# Mutating a nanobody against Lysinibacillus protein gp9

The target is protein gp9 from Lysinibacillus, or possibly one domain of it.

Target sequence: MVKPIPLHLLIHTVVYHEYDPNSPFQDFYKAPVSIEFVRMEPSNKLITNSNGESVTSKATLFVDATFSNPIPSFIEKSKIVFEGKEYYVHVIDTLYTMINTPHHWELIL

Starting nanobody, numbered sequentially along the chain: QVQLVESGGRLVQTGGSLRLSCAASGDTFGIRLVGWFRQAPGKEREFVAAIRWGSDRTYYADSVAGRFTISRDNAKNTVALQMNSLKPEDTAIYYCAALRRVGDSHLLVYWGQGTQVTVSS

The two are predicted to dock like this:
Amino acid sequence: MVKPIPLHLLIHTVVYHEYDPNSPFQDFYKAPVSIEFVRMEPSNKLITNSNGESVTSKATLFVDATFSNPIPSFIEKSKIVFEGKEYYVHVIDTLYTMINTPHHWELIL
Amino acid sequence: QVQLVESGGRLVQTGGSLRLSCAASGDTFGIRLVGWFRQAPGKEREFVAAIRWGSDRTYYADSVAGRFTISRDNAKNTVALQMNSLKPEDTAIYYCAALRRVGDSHLLVYWGQGTQVTVSS
């Protein structure tokens, strides 16, 4: 069982820009969505993304299935804005409950 | 600055009921969520129940679901926790917490001083 982040630690709001490679204009992102009740943790970990590439993460974004709102369908290469800084999603880990529903997500940025 | 004052904690017998109240005052604009937490001696503070400000959607820890009910009285800026079917394991100091928006990306957590609930066997 994956332990949830305590509610009183879900104190951040981020802006999520879903990657859209077919965007016809200046950037490759859909309209932004603010996600409330999340947790940004600084990180400096070497990870392997879904393409088998090694990357150094700068942060991990924790999104809780119960408290975080709204919860979009997360897509790699999407942009996260937090405190005026831009981060890009390298890996999306979905952690499931015992009944195969999402418990939370960890986005490696 | 938000001030939170809990009340209603006392000694009750197993199977009994108790109602806690949390009164919020000060700069209550921007509160996004109010919740109850508890801490038993020698344990970490743990989540009990919460209510979203506005939608009034409620959340409960598994250990209290079906026994505890959180509610809000918007006119009085109070949040209540009705505790039924109390067990000795519910013995703890109960803290009210408010999560208030600060700026675009952060919430501040404000804590009350706590109210003692003791459930005797």
């Amino acid at each position: 069982m994956v332990k949830p982040i305590p509610l009183h630690l879900l104190i951040h709001t981020v802006v999520y820009h879903e990657y859209d490679p077919n965007s016809p204009f200046q950037d490759f992102y859909k309209a932004p969505v603010s996600i409330e009740f999340v947790r940004m943790e600084p990180s400096n970990k070497l990870i392997t993304n879904s393409n088998g590439e090694s990357v150094t993460s700068k942060a991990t974004l924790f999104v809780d299935a119960t408290f975080s709102n709204p919860i979009p369908s997360f897509i790699e290469k999407s942009k996260i804005v937090f405190e005026g800084k831009e981060y890009y999603v390298h890996v999306i880990d979905t952690l499931y409950t015992m009944i195969n529903t999402p418990h939370h997500w960890e986005l490696i940025l | 600055q938000v001030q939170l004052v809990e009340s209603g904690g006392r000694l009750v017998q197993t199977g009994g009921s108790l109602r806690l109240s949390c009164a919020a005052s000060g700069d209550t604009f921007g509160i996004r969520l109010v919740g109850w937490f508890r801490q038993a001696p020698g344990k970490e503070r743990e989540f009990v129940a919460a209510i979203r400000w506005g939608s009034d959607r409620t959340y409960y820890a598994d250990s209290v679901a079906g026994r505890f009910t959180i509610s809000r009285d918007n006119a009085k800026n109070t949040v209540a926790l009705q505790m039924n079917s109390l067990k000795p394991e519910d013995t703890a100091i109960y803290y009210c917490a408010a999560l208030r928006r600060v700026g675009d990306s952060h919430l501040l957590v404000y804590w009350g001083q706590g109210t003692q609930v003791t459930v005797s066997s």

All structures and effects on binding here are a prediction model's estimates, not measurements.

## CDR3 positions 104 to 109

The first mutation is H106L. Binder His106 rests against target His12, Phe82 and Glu83, and hydrogen-bonds to that glutamate. H106L yields a binder predicted to be looser than the starting design, which stays the parent. The model cannot place the mutant reliably, so its contacts are unknown. A leucine side chain cannot hydrogen-bond, and losing the link to Glu83 is a plausible cost.

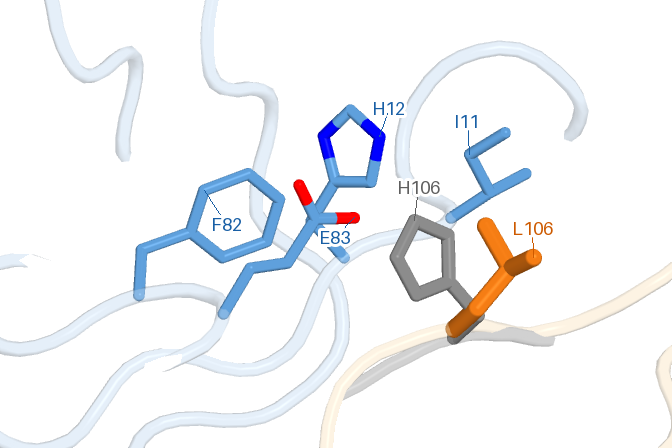
H106L near target Ile11, His12, Phe82 and Glu83, with the old side chain gray, the new one orange and target residues blue. Here and below, any dashes link polar atoms that lie close in one sampled model; the text goes by what most predictions agree on, which may be fewer bonds.

S105N changes a serine that touches target Phe82 and pairs, backbone to backbone, with target Thr13. The model suggests that recognition of the target is essentially unaffected, and the parent is kept. Asn105 retains both contacts, adds hydrogen bonds to the backbones of target Thr13 and Glu83, and leans on Glu83. Meanwhile binder His106 loses its contact with Phe82, so the gains and the loss may cancel.

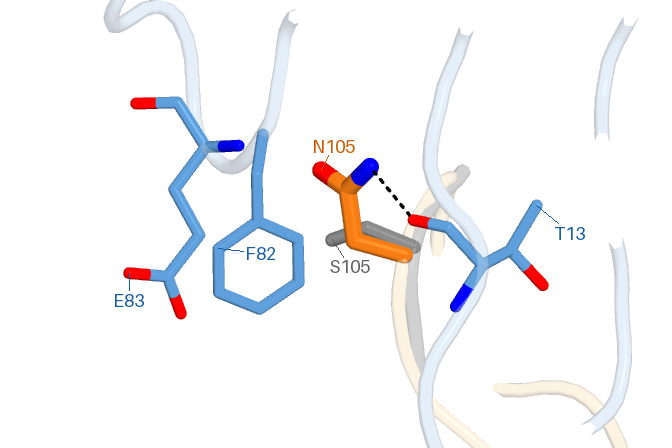
S105N with target Thr13, Phe82 and Glu83.

S105L puts leucine in the same spot beside target Thr13 and Phe82. Predicted engagement of the target falls sharply, and the mutation is dropped. No dependable binding geometry emerges. Since the similarly sized asparagine is tolerated, the trouble probably lies in leucine's shape or its inability to satisfy nearby polar backbone groups.

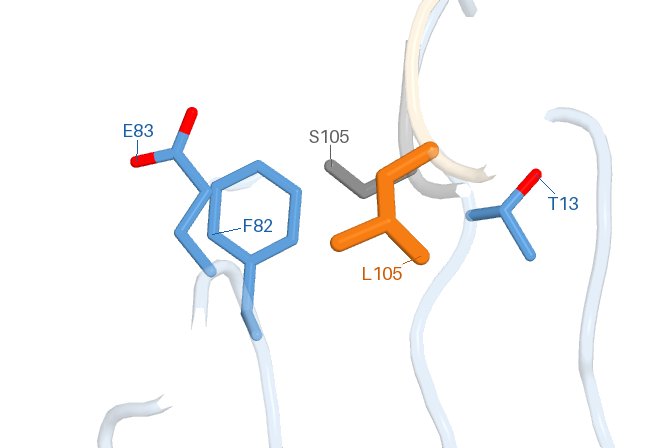
S105L with target Thr13, Phe82 and Glu83.

L107W enlarges a leucine that sits against target Ile11 and Phe37 and shares a backbone hydrogen bond with Ile11. After this mutation, the binder is expected to show a large loss in affinity relative to the parent. Its position on the target is uncertain. The indole ring may be too bulky to fit while the two backbones stay paired.

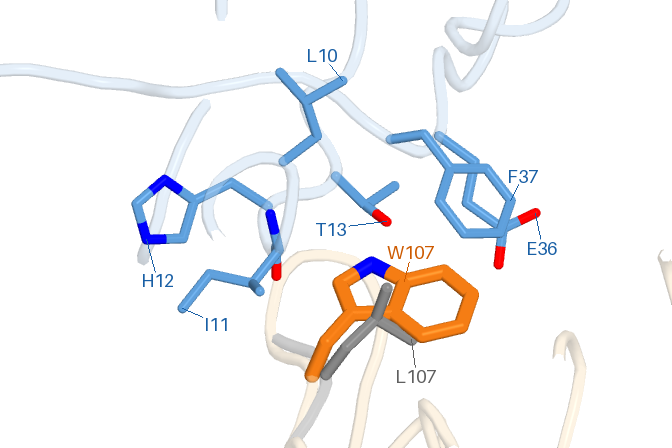
L107W laid onto the parent's pose, with target Leu10, Ile11, His12, Thr13, Glu36 and Phe37.

The next mutant combines S105L with V109I, changing the serine beside target Thr13 and Phe82 and a valine that only grazes target His8 and Ile11. The pair yields a much looser binder in the prediction, with no trustworthy arrangement to inspect. S105L alone does comparable harm, so all we learn of V109I is that it offers no rescue.

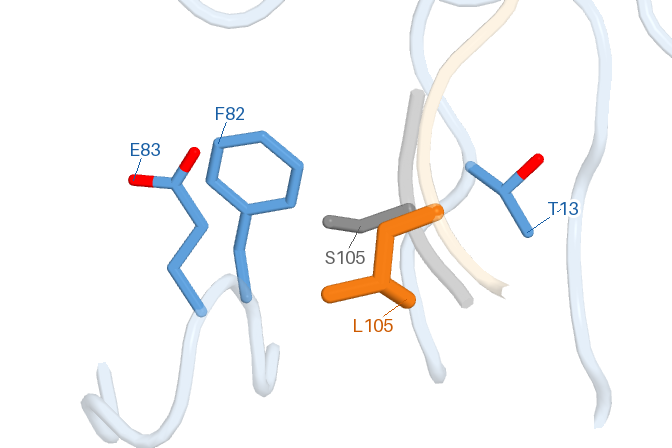
S105L in the double mutant, with target Thr13, Phe82 and Glu83.

D104T comes together with L107W. Binder Asp104 makes only glancing contact with target Thr13, while Leu107 lies on target Ile11 and Phe37. The model suggests that the pair severely hinders recognition, and it does not settle on a complex. The tryptophan could account for the whole loss, leaving the threonine's effect unknown.

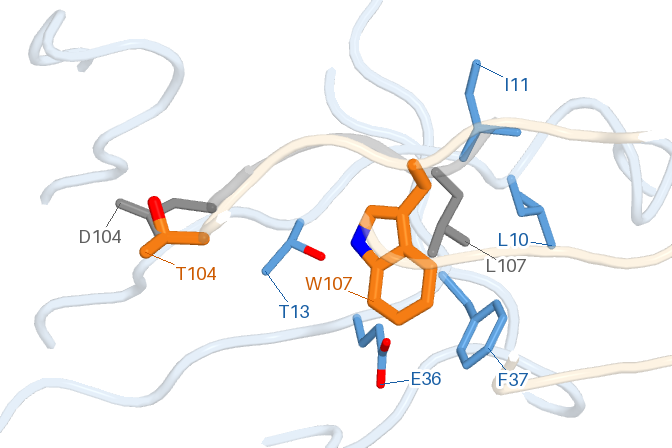
L107W and D104T laid onto the parent's pose, with target Leu10, Ile11, Thr13, Glu36 and Phe37.

## CDR2 near target Leu7

A50M lengthens a binder alanine that just reaches target Leu7. Computed engagement drops steeply, and Ala50 stays. The mutant cannot be placed with confidence. In the parent, binder framework residues Phe37 and Phe47 already press on Leu7, so methionine may crowd an occupied space. A light contact need not mean there is a cavity to fill.

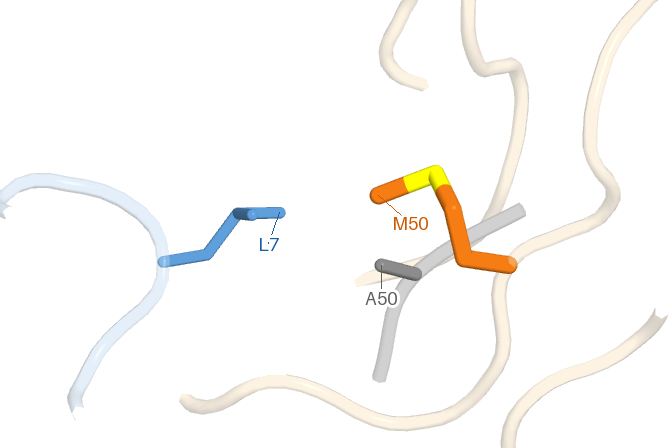
A50M with target Leu7.

## Along the CDR3 loop

S105L is now paired with L107I, altering both binder residues that bond to the backbone of target Thr13 and Ile11. Afterward, the binder is expected to have far less affinity than the parent, still the starting design. Its contacts are unresolved. S105L is again a sufficient explanation, so the isoleucine cannot be judged separately.

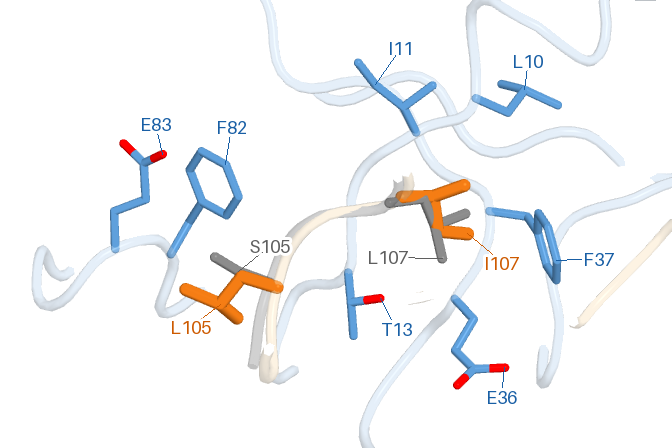
S105L and L107I with target Leu10, Ile11, Thr13, Glu36, Phe37, Phe82 and Glu83.

L99I and H106F change a leucine lying on target Phe37 and the histidine that meets target His12, Phe82 and Glu83. Together they yield a binder predicted to be looser, without a reliable docked structure. Phenylalanine keeps a ring at 106 but, like leucine, cannot hydrogen-bond to Glu83. That fits a need for a polar group there, although L99I may contribute.

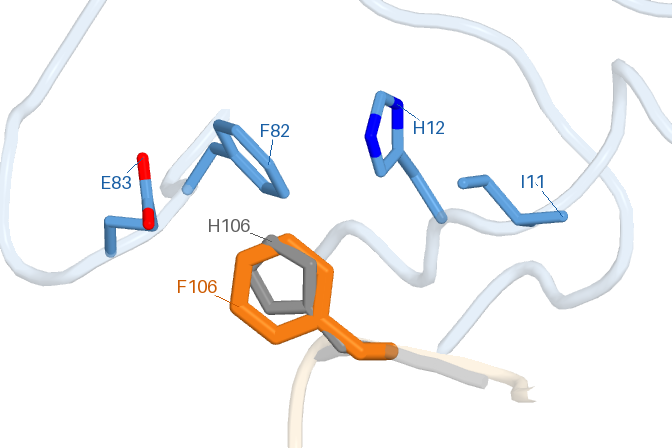
H106F in the double mutant, with target Ile11, His12, Phe82 and Glu83.

H106A with L107I replaces the histidine bonded to target Glu83 and the leucine against target Ile11 and Phe37. The model suggests that recognition is greatly hindered, and leaves the binding mode undetermined. Alanine lacks both the ring and its hydrogen bond, while isoleucine branches right beside the paired backbone. Either or both could be responsible.

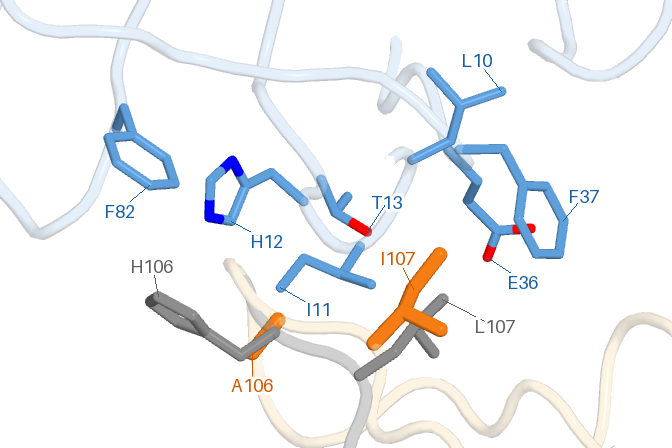
L107I and H106A with target Leu10, Ile11, His12, Thr13, Glu36, Phe37 and Phe82.

D104L swaps the aspartate that skims target Thr13 for a hydrophobic residue. Predicted engagement is about unchanged, and the parent is retained. Leu104 also only brushes Thr13, which suggests that neither the negative charge nor extra nonpolar surface matters much here.

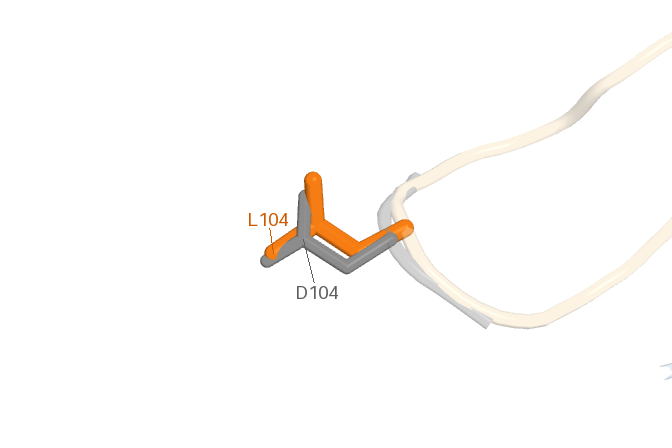
D104L, with no target residue close enough to draw.

R100A and D104P are made together. Binder Arg100 has no consistent target contact, and Asp104 has only its light touch on target Thr13. After these mutations, the binder is expected to gain affinity, and it becomes the new parent. Neither new residue adds a contact, but binder Arg101 now forms a salt bridge with target Glu36. Proline may stiffen the loop, or removing Arg100 may let its neighbor reorient; this mutant cannot separate the two.

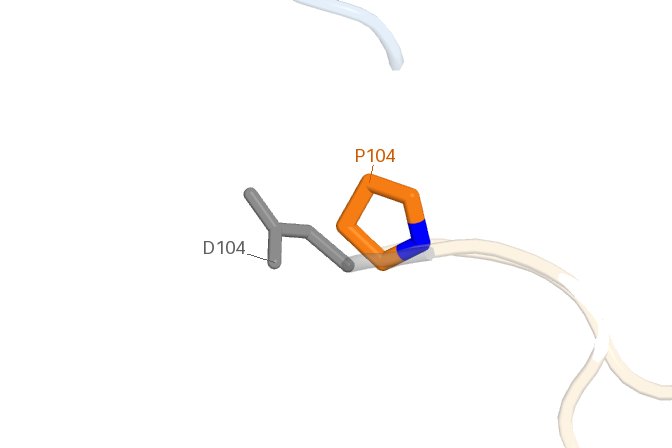
D104P in the double mutant, with no target residue close enough to draw.

V109A shortens a valine that, in this parent, rests against target His8. It yields a binder modelled as looser, so Val109 is kept. Ala109 has no persistent contact with the target, and the lost packing on His8 is the likely reason.

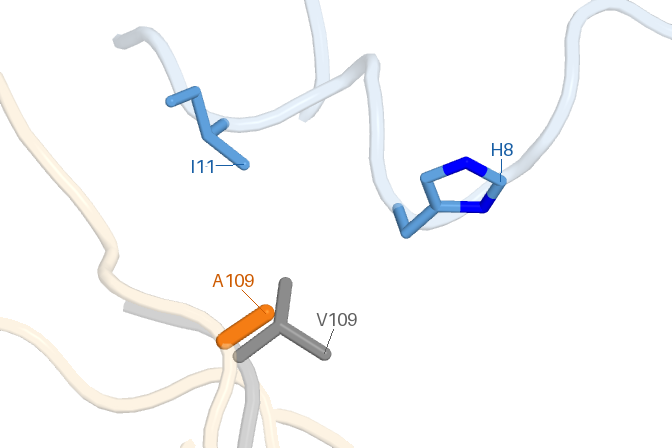
V109A with target His8 and Ile11.

L99F puts an aromatic ring in place of a leucine that now touches target Leu7 and Phe37. The model suggests that it enhances recognition, and the mutation is carried forward. Phe99 keeps both contacts and also reaches target His8. Binder Arg52 loses its packing on target Phe37, and binder Val109 its packing on His8, but the broader ring appears to cover this patch well enough to outweigh both losses.

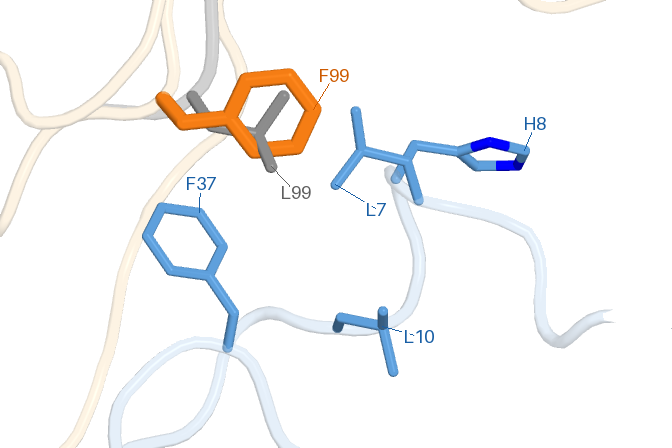
L99F with target Leu7, His8, Leu10 and Phe37.

## CDR1 and CDR3 around target Glu36 and Phe37

L33Y and L107E change two binder leucines that both lie against target Phe37, with Leu107 also contacting target Ile11. Predicted engagement wanes markedly, and both leucines stay. The model finds no convincing placement for the mutant. Burying a carboxylate against nonpolar side chains is probably costly, though the larger tyrosine in CDR1 could also interfere.

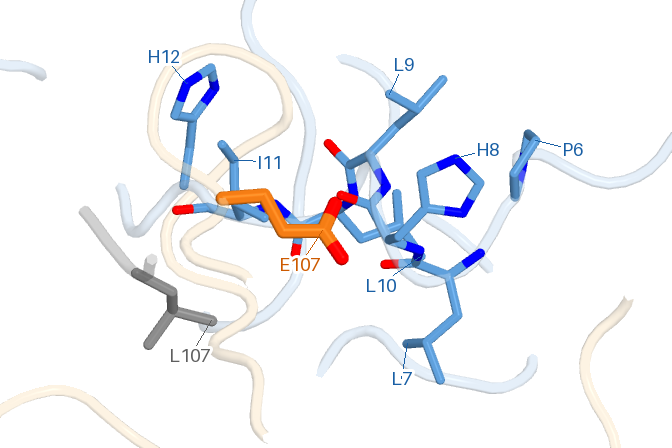
L107E in the double mutant, laid onto the parent's pose, with target residues Pro6 through His12.

G103S adds a small side chain at a CDR3 glycine with no stable target contact. After G103S, the binder is expected to gain affinity over the parent, and the mutation is kept. Ser103 makes no lasting contact either, but binder Arg101 gains a hydrogen bond to target Thr13. Serine allows fewer backbone conformations than glycine and may favor a loop shape that presents the arginine well.

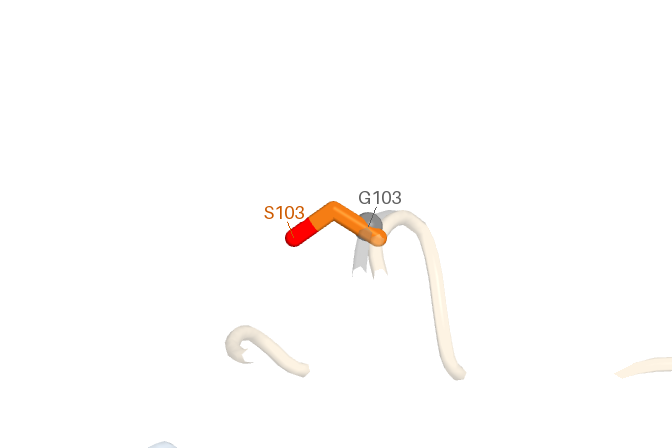
G103S, with no target residue close enough to draw.

## The whole interface

The best design carries L99F, R100A, G103S and D104P. It is predicted to bind far better than the starting nanobody, and its interface is modelled with confidence.

Final sequence: QVQLVESGGRLVQTGGSLRLSCAASGDTFGIRLVGWFRQAPGKEREFVAAIRWGSDRTYYADSVAGRFTISRDNAKNTVALQMNSLKPEDTAIYYCAAFARVSPSHLLVYWGQGTQVTVSS

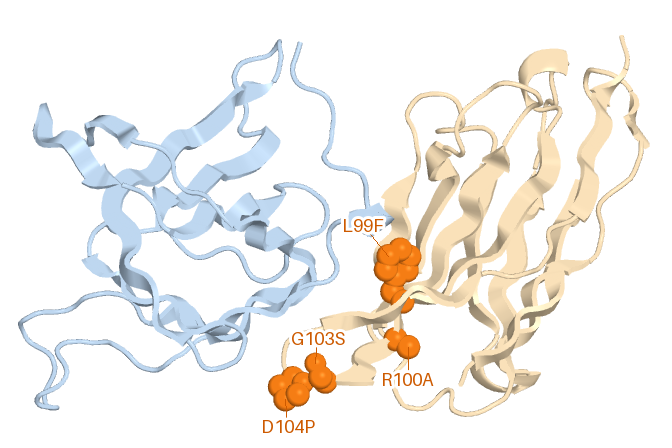
The final complex, with the target pale blue, the binder pale orange and the side chains that differ from the start as orange spheres.

The predictions favor a CDR3 whose backbone pairs with target Thr13 and Ile11 through binder positions 105 and 107. Position 105 suits a compact polar residue, serine or asparagine. Histidine is preferred at 106, where it both packs against target His12 and Phe82 and hydrogen-bonds to Glu83. Leucine is preferred at 107, against target Ile11 and Phe37, although only tryptophan is tested alone as a replacement.

The patch formed by target Leu7, His8 and Phe37 favors phenylalanine over leucine at binder position 99. Binder Leu33, Phe37 and Phe47 add nonpolar cover there, while binder Phe47, Arg52 and Tyr59 meet target Phe67. Target Glu36 takes salt bridges from binder Arg32 and Arg101. These supporting roles are read from the modelled structure, since none of those residues is mutated alone. Loop positions with little target contact also count: Ser103, and Ala100 with Pro104, seem to help by positioning Arg101.

The predictions disfavor leucine at binder position 105, nonpolar replacements for His106, tryptophan at 107, methionine at 50 and, at least alongside Leu99, trimming Val109 to alanine. A charge at 107 is probably best avoided too, though that evidence comes from a double mutant.